# Redesigning a nanobody against an anti-anti-sigma factor

Our starting design was a nanobody of 113 residues, modelled against a helical surface of an anti-anti-sigma factor from Priestia megaterium. Every structure and binding outcome here was computed rather than measured.

The target: MGKMTQESHDFLLQHVNKMAQEWLDSREIEENSVYTADASSEVTEYLREQNHYFTRTIVKVLKDGSFKNLSGWAKEIATKRACLGNPLYQSIRHFKTFRSIFLNKVEAFVGLHQSSITQQDIILWNRTLNEAFDRMIELFTMYYGQVAEAQVYAQKMLISELSTPVISISDKVGVLPIIGQIDDYKSNDFVEKLWCRQKTLNCLA

The starting nanobody, numbered sequentially along its chain: QVQLQESGGGLVQAGGSLRLSCAASGNSIAFFSMGWYRQAPGKEREFVAAIDRSGDTYYADSVKGRFTISRDNAKNTVYLQMNSLKPEDTAVYYCASLSGRYWGQGTQVTVSS

A model of the two together, with the target as the first chain:
Amino acid sequence: MGKMTQESHDFLLQHVNKMAQEWLDSREIEENSVYTADASSEVTEYLREQNHYFTRTIVKVLKDGSFKNLSGWAKEIATKRACLGNPLYQSIRHFKTFRSIFLNKVEAFVGLHQSSITQQDIILWNRTLNEAFDRMIELFTMYYGQVAEAQVYAQKMLISELSTPVISISDKVGVLPIIGQIDDYKSNDFVEKLWCRQKTLNCLA
Amino acid sequence: QVQLQESGGGLVQAGGSLRLSCAASGNSIAFFSMGWYRQAPGKEREFVAAIDRSGDTYYADSVKGRFTISRDNAKNTVYLQMNSLKPEDTAVYYCASLSGRYWGQGTQVTVSS
Repeated sequence: MGKMTQESHDFLLQHVNKMAQEWLDSREIEENSVYTADASSEVTEYLREQNHYFTRTIVKVLKDGSFKNLSGWAKEIATKRACLGNPLYQSIRHFKTFRSIFLNKVEAFVGLHQSSITQQDIILWNRTLNEAFDRMIELFTMYYGQVAEAQVYAQKMLISELSTPVISISDKVGVLPIIGQIDDYKSNDFVEKLWCRQKTLNCLA
Repeated sequence: QVQLQESGGGLVQAGGSLRLSCAASGNSIAFFSMGWYRQAPGKEREFVAAIDRSGDTYYADSVKGRFTISRDNAKNTVYLQMNSLKPEDTAVYYCASLSGRYWGQGTQVTVSS
């Protein structure tokens, strides 16, 4: 590990707040998105805290080469996004946006310290950071998919139990239409499945 | 494929001011973090000032409070406003991308006492 790697690590940590704010300022108004630019102050601070943790996790990979902490963040955040029904492609777009912001700060550090930084340092940092982002995206999509599969399975089990399809009027509310006869309601199973959906709806709190 | 052309250098008395311009062609500077570097005779090229893509600015300690970097993406130009100039500021000033990939030819600034 080159001597300037510690200094690049420290520089990036000093800019955690600025990078998060630049990312938050890049948001646009979007329907059905936790990332919408007109989100409440509570949601915005929630996103800022997640971004701070993400950034500190990525910066640690630069220093120690370990991907261990990426799995924890990816699992927690992907689960929350999937619970809210937030489309996966929106999260991927924001990973891409933040990677650009992050790498622009690395470029600034290189410019400030050109006489002390080797070409090998630049190659190593760029490779390491891009690999960390790629790994985070991979883990995020894996955990997002696991939650989405579990939701589909629970939906299929509810439909099988009730012999009636659930018609959603929103991602957070389902309606049971009357189609034919309903013979075997198992109230405990039905309530459990609705409670699981309700818990999903409360992920942002 | 980006070409950078500096202008605005010249001779100035100590305490005076100059404004350097760096006109870019071939691509928009909006895609780049840009900076100014300087090299005095017999010395290594040193960092002077930078402006990154987010608009954050950075300055060498020797010029803080006296120099101001700015960019105008519509004119595809980066500026360096140099105030309270000192003989120690005498150098060839280069405009560059912060990646180090694109460099201008340089413009001479001479500060007389």

The binder's CDR2 gathered around target K105, with salt bridges from D52 and D56 and hydrogen bonds from S54 and Y58. Binder Y58 also lay against target F11, A108 and L112, and binder R53 against target N104. In CDR3, L98 covered target E107, A108 and G111, while S99 met E107. From the framework, F47 touched target L112, and Y37 hydrogen-bonded to the target's Q114 and G111 backbone.

## Round 1: S54N and L98V

We began with S54N and L98V, which together were expected to weaken the complex greatly. No reliable pose emerged. Binder S54 had hydrogen-bonded to target K105, and binder L98 had lain across target E107, A108 and G111. Asparagine is bulkier than serine and valine shorter than leucine, so either could have spoiled the fit. We kept the starting design.

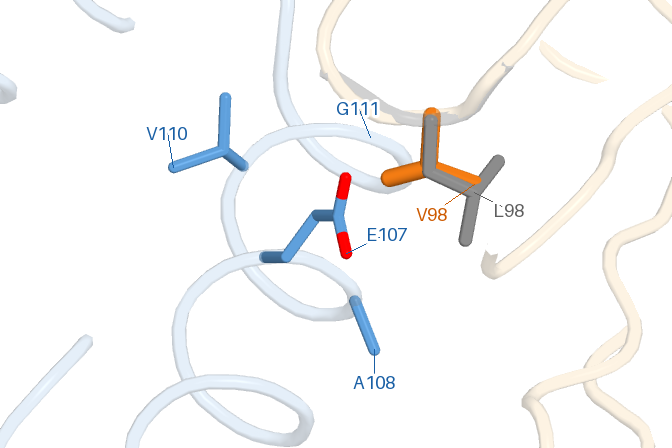
L98V laid onto the earlier pose near target E107, A108 and G111, with the old side chain gray, the new one orange and target residues blue. In every panel, a dashed line is a polar contact in that particular model; only those that persist from model to model count as bonds in the text.

## Round 2: S54G and D56Q

With S54G and D56Q, the binder was predicted to grip more tightly. In CDR2, position 54 gave up its hydrogen bond to target K105 and now only grazed target E22. Binder Q56 traded the salt bridge for hydrogen bonds to target H15 and K105, and rested against target K18. Glutamine's longer reach may have helped, but we could not separate the two mutations. Both were carried forward.

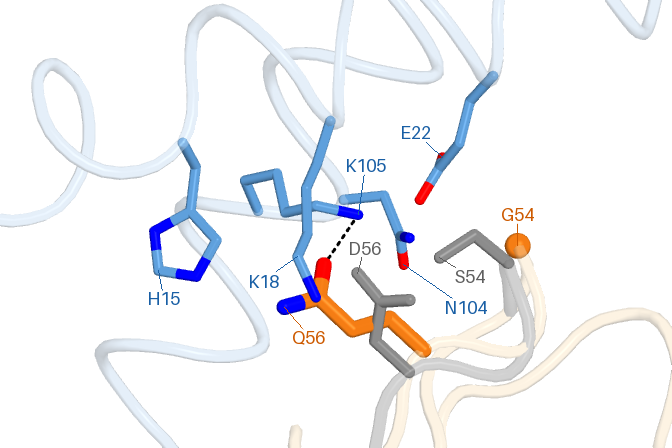
D56Q and S54G beside target H15, K18, E22 and K105.

## Round 3: S33G and L98P

S33G and L98P left the predicted hold far looser than that of the best design so far, with no dependable pose. In CDR1, S33 had hydrogen-bonded to target E107; in CDR3, L98 had covered target A108 and G111. Glycine loosens a backbone and proline constrains it, and this round alone could not tell us which mattered.

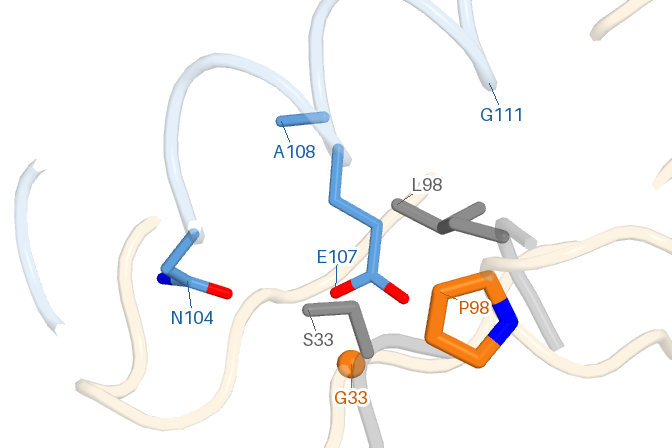
L98P and S33G laid onto the earlier pose near target E107, A108 and G111.

## Round 4: Q56Y

Q56Y was expected to weaken the complex. The tyrosine leaned on target E22, abandoning glutamine's contacts with target H15, K18 and K105. Binder D52 lost its salt bridge, and binder Y58 left target F11 and L112 for K105. The ring seemed to unsettle CDR2, and extra packing on target E107 did not compensate. We kept glutamine.

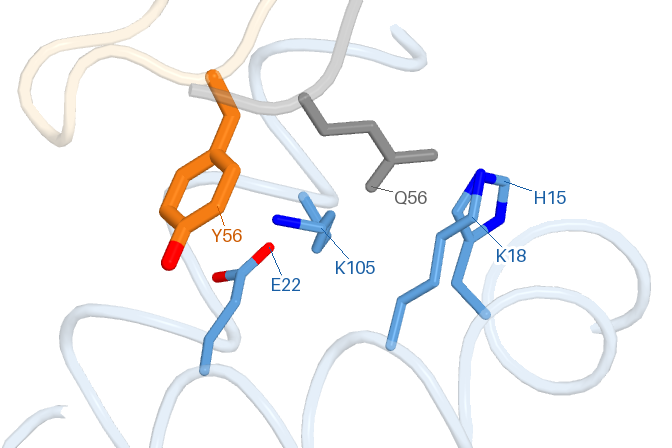
Q56Y among target H15, K18, E22 and K105.

## Round 5: R53W

Once R53W was made, the modelled grip was much looser, and the binder could not be placed with confidence. In CDR2, R53 had rested on target N104 and hydrogen-bonded to it. A broad, rigid tryptophan probably could not copy that flexible, polar reach.

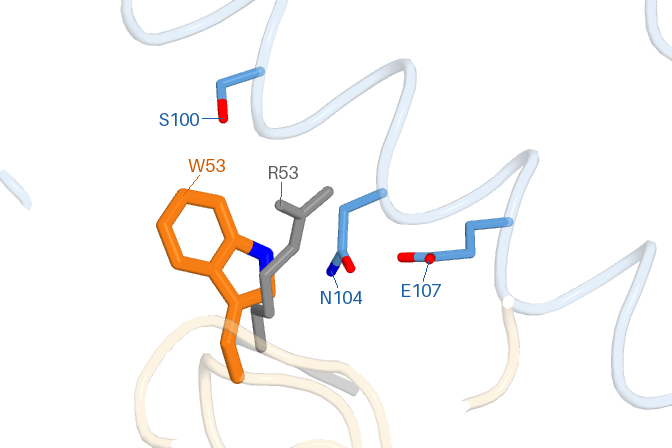
R53W laid onto the earlier pose near target S100, N104 and E107.

## Round 6: G100S

G100S left the computed hold far looser, without a trustworthy pose. This CDR3 glycine had only brushed target Q114, so its contacts did not explain the result. Perhaps the loop needed a backbone shape that glycine adopts more easily.

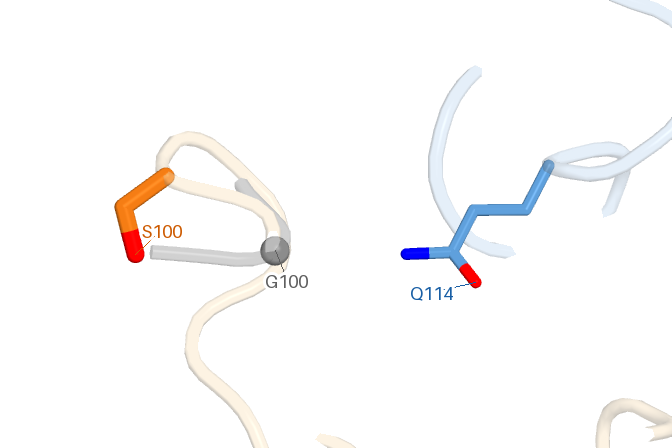
G100S near target Q114.

## Round 7: Y58S

Y58S was expected to weaken the complex severely, and no convincing pose was found. The binder's tyrosine had spanned target F11, A108 and L112. A small, polar serine would presumably leave that hydrophobic patch uncovered.

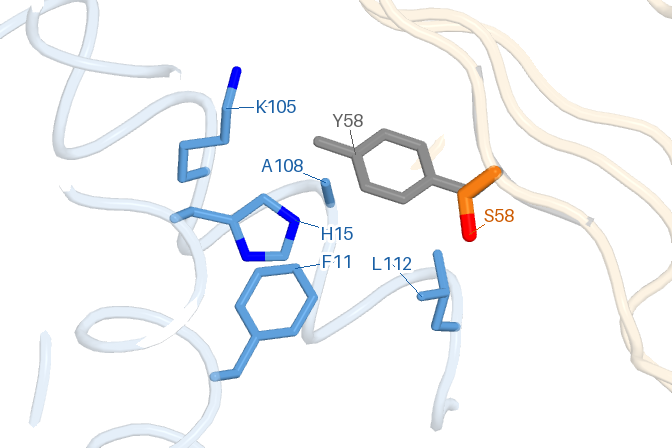
Y58S laid onto the earlier pose near target F11, A108 and L112.

## Round 8: G54R

With G54R, the binder was predicted to grip far more loosely, and its placement became uncertain. Binder G54 had just skimmed target E22. You might expect arginine to pair with that glutamate, but its bulk may have crowded CDR2, or its charge may have opposed nearby target K105.

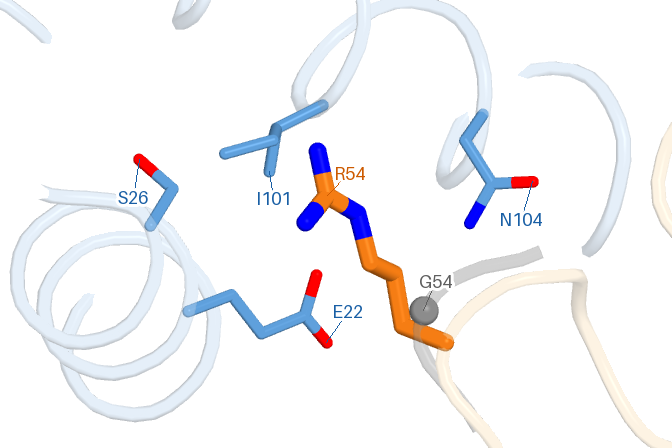
G54R near target E22, S26, I101 and N104.

## Round 9: L98R

L98R left the modelled hold much looser, with no reliable pose. The binder's leucine had covered target A108 and G111, where the helix offers a flat, largely nonpolar surface. A long, charged side chain was probably a poor match for it.

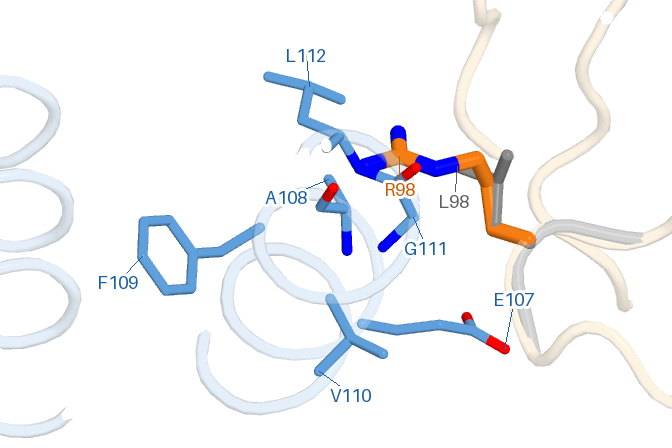
L98R laid onto the earlier pose near target E107, A108 and G111.

## Round 10: D52G

D52G was expected to weaken the complex greatly, and no pose could be trusted. Since round 2, binder D52 had sat close to the like charge of target E22 while keeping its salt bridge to target K105. Glycine removed both, and the bridge apparently mattered more than the repulsion.

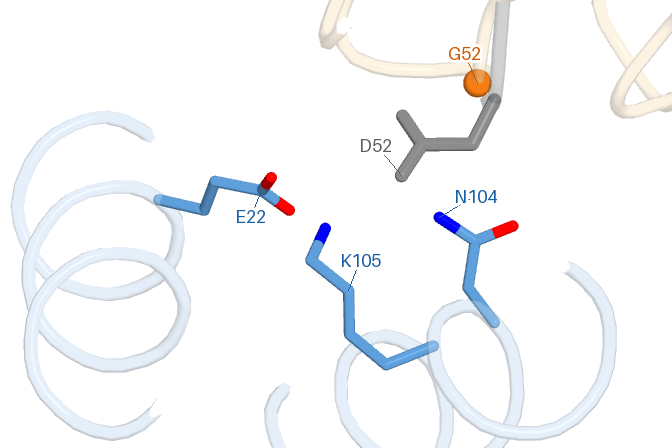
D52G laid onto the earlier pose near target E22, N104 and K105.

## Round 11: T57L

Once T57L was made, the binder was predicted to grip more tightly, and we carried it forward. Neither threonine nor leucine touched the target consistently, so contacts offered no explanation. Sitting between binder Q56 and Y58, leucine may have influenced how CDR2 presented them.

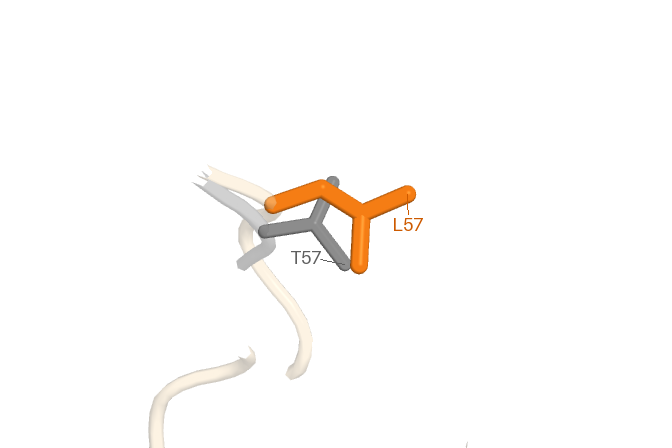
T57L, with no target residue close enough to draw.

## Round 12: S99R

S99R left the predicted hold far looser than that of the best design so far. Yet the CDR3 arginine kept serine's packing on target E107 and added a salt bridge to it, while the backbone of binder L98 gained a hydrogen bond to target Q114. These contacts did not account for the loss, a reminder that an added salt bridge guarantees nothing.

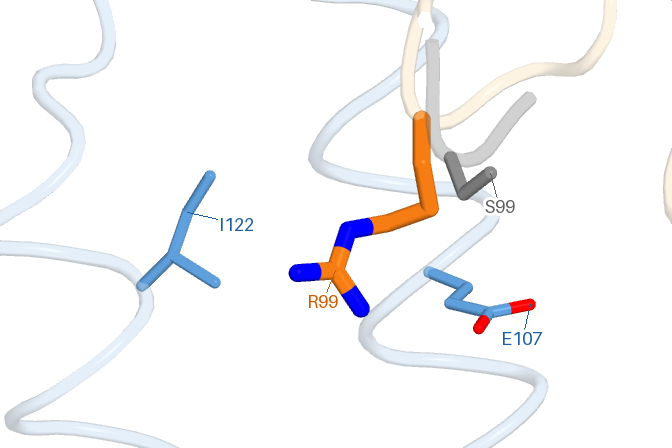
S99R near target E107 and I122.

## Round 13: G54R

G54R, now on the design carrying T57L, was again expected to weaken the complex severely. Glycine's light touch on target E22 gave way to no dependable pose. The repeat suggested that arginine suited this CDR2 position poorly with either residue at binder position 57.

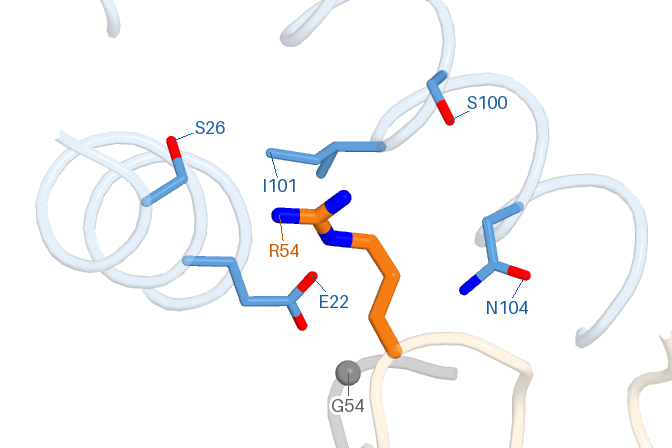
G54R near target E22, S26, S100, I101 and N104.

## Round 14: Y58Q

With Y58Q, the computed grip was much looser, and no convincing pose remained. Glutamine is longer than the serine of round 7, but it too lacks a ring to lay over target F11, A108 and L112. Together, these rounds pointed to a need for broad hydrophobic cover.

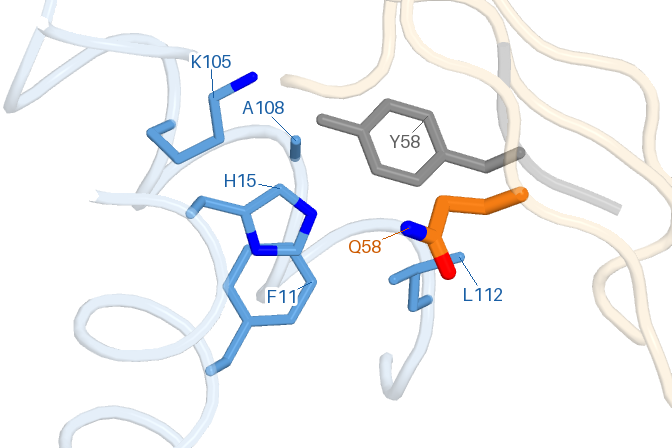
Y58Q laid onto the earlier pose near target F11, A108 and L112.

## Round 15: S33G

S33G on its own left the predicted hold tighter, and we kept it. Binder position 33 still hydrogen-bonded to target E107, now through its backbone. Binder L98 gained packing on E107 and backbone hydrogen bonds to target G111 and Q114, so removing the side chain may have let the binder settle closer. That made L98P the likelier cause of the loss in round 3, although that design lacked T57L.

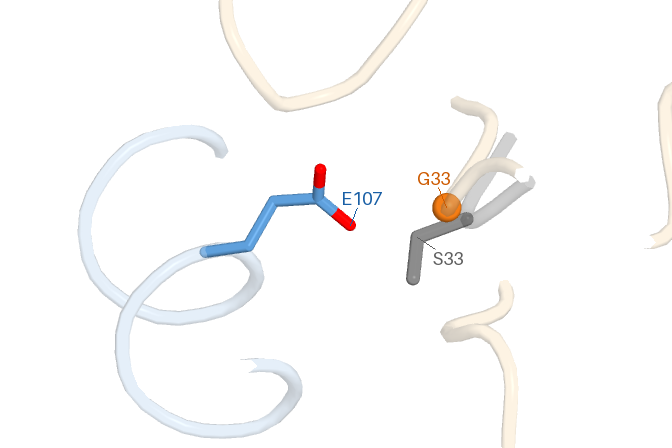
S33G beside target E107.

## Round 16: F31N

F31N was expected to leave the complex essentially unchanged. Neither residue at this CDR1 position made lasting contact with the target, which probably explained why so different a side chain was tolerated. Binder S99 regained packing on target E107, with no clear benefit. We kept phenylalanine.

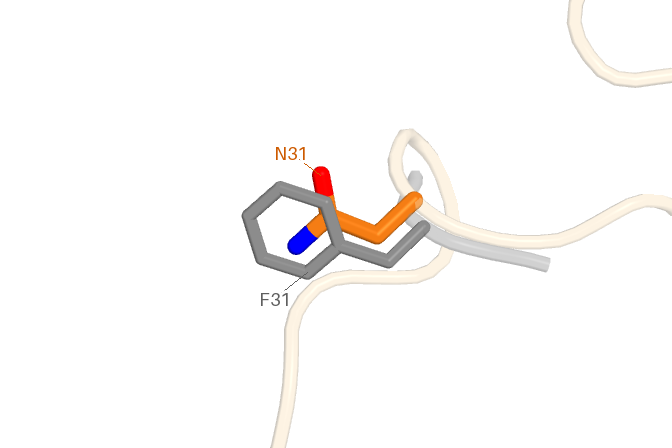
F31N, with no target residue close enough to draw.

## Round 17: F32Y

With F32Y, the binder was predicted to grip about as tightly as the best design so far. In CDR1, F32 had only grazed target E107, and tyrosine's added hydroxyl found no steady partner on the target. Phenylalanine stayed here too.

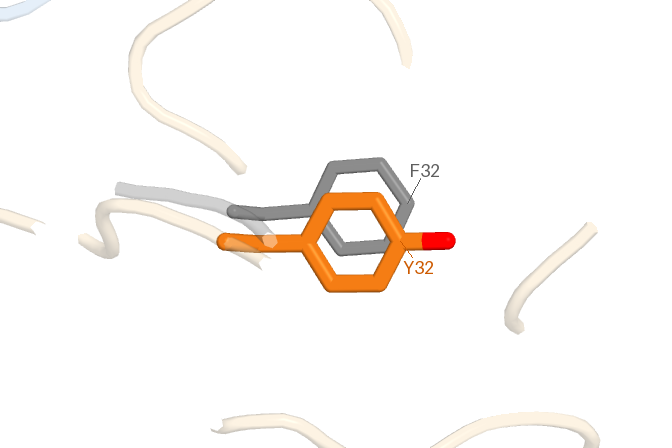
F32Y, with no target residue close enough to draw.

## The final design and what this target wants

The best design overall came from round 15 and carried S33G, S54G, D56Q and T57L. It was predicted to bind far better than the starting design, although confidence in its interface was only moderate.

Its sequence: QVQLQESGGGLVQAGGSLRLSCAASGNSIAFFGMGWYRQAPGKEREFVAAIDRGGQLYYADSVKGRFTISRDNAKNTVYLQMNSLKPEDTAVYYCASLSGRYWGQGTQVTVSS

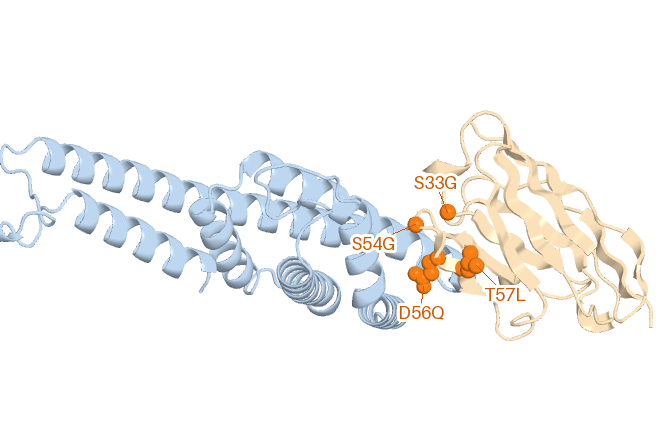
The final complex, with the target pale blue, the binder pale orange and side chains that differ from the start as orange spheres.

So what do the predictions favor? They favor hydrophobic cover from the binder: an aromatic ring at 58 over target F11, A108 and L112, and leucine at 98 against target E107, A108 and G111. Beside that, they favor polar partners: aspartate at 52 for target K105, arginine at 53 for target N104, and glutamine at 56 reaching target H15, K18 and K105. Framework Y37, F47 and W103 completed the modelled interface around target G111, L112 and Q114, but were never varied.

They also favor small residues at binder positions 33, 54, 99 and 100, though glycine at 54 was only introduced alongside D56Q. Leucine at 57 was preferred for reasons the contacts did not reveal, while the mutations at 31 and 32 mattered little. In the binder, the predictions argue against arginine at 54, 98 or 99, the rings tried at 53 and 56, serine at 100, and losing either the charge at 52 or the ring at 58.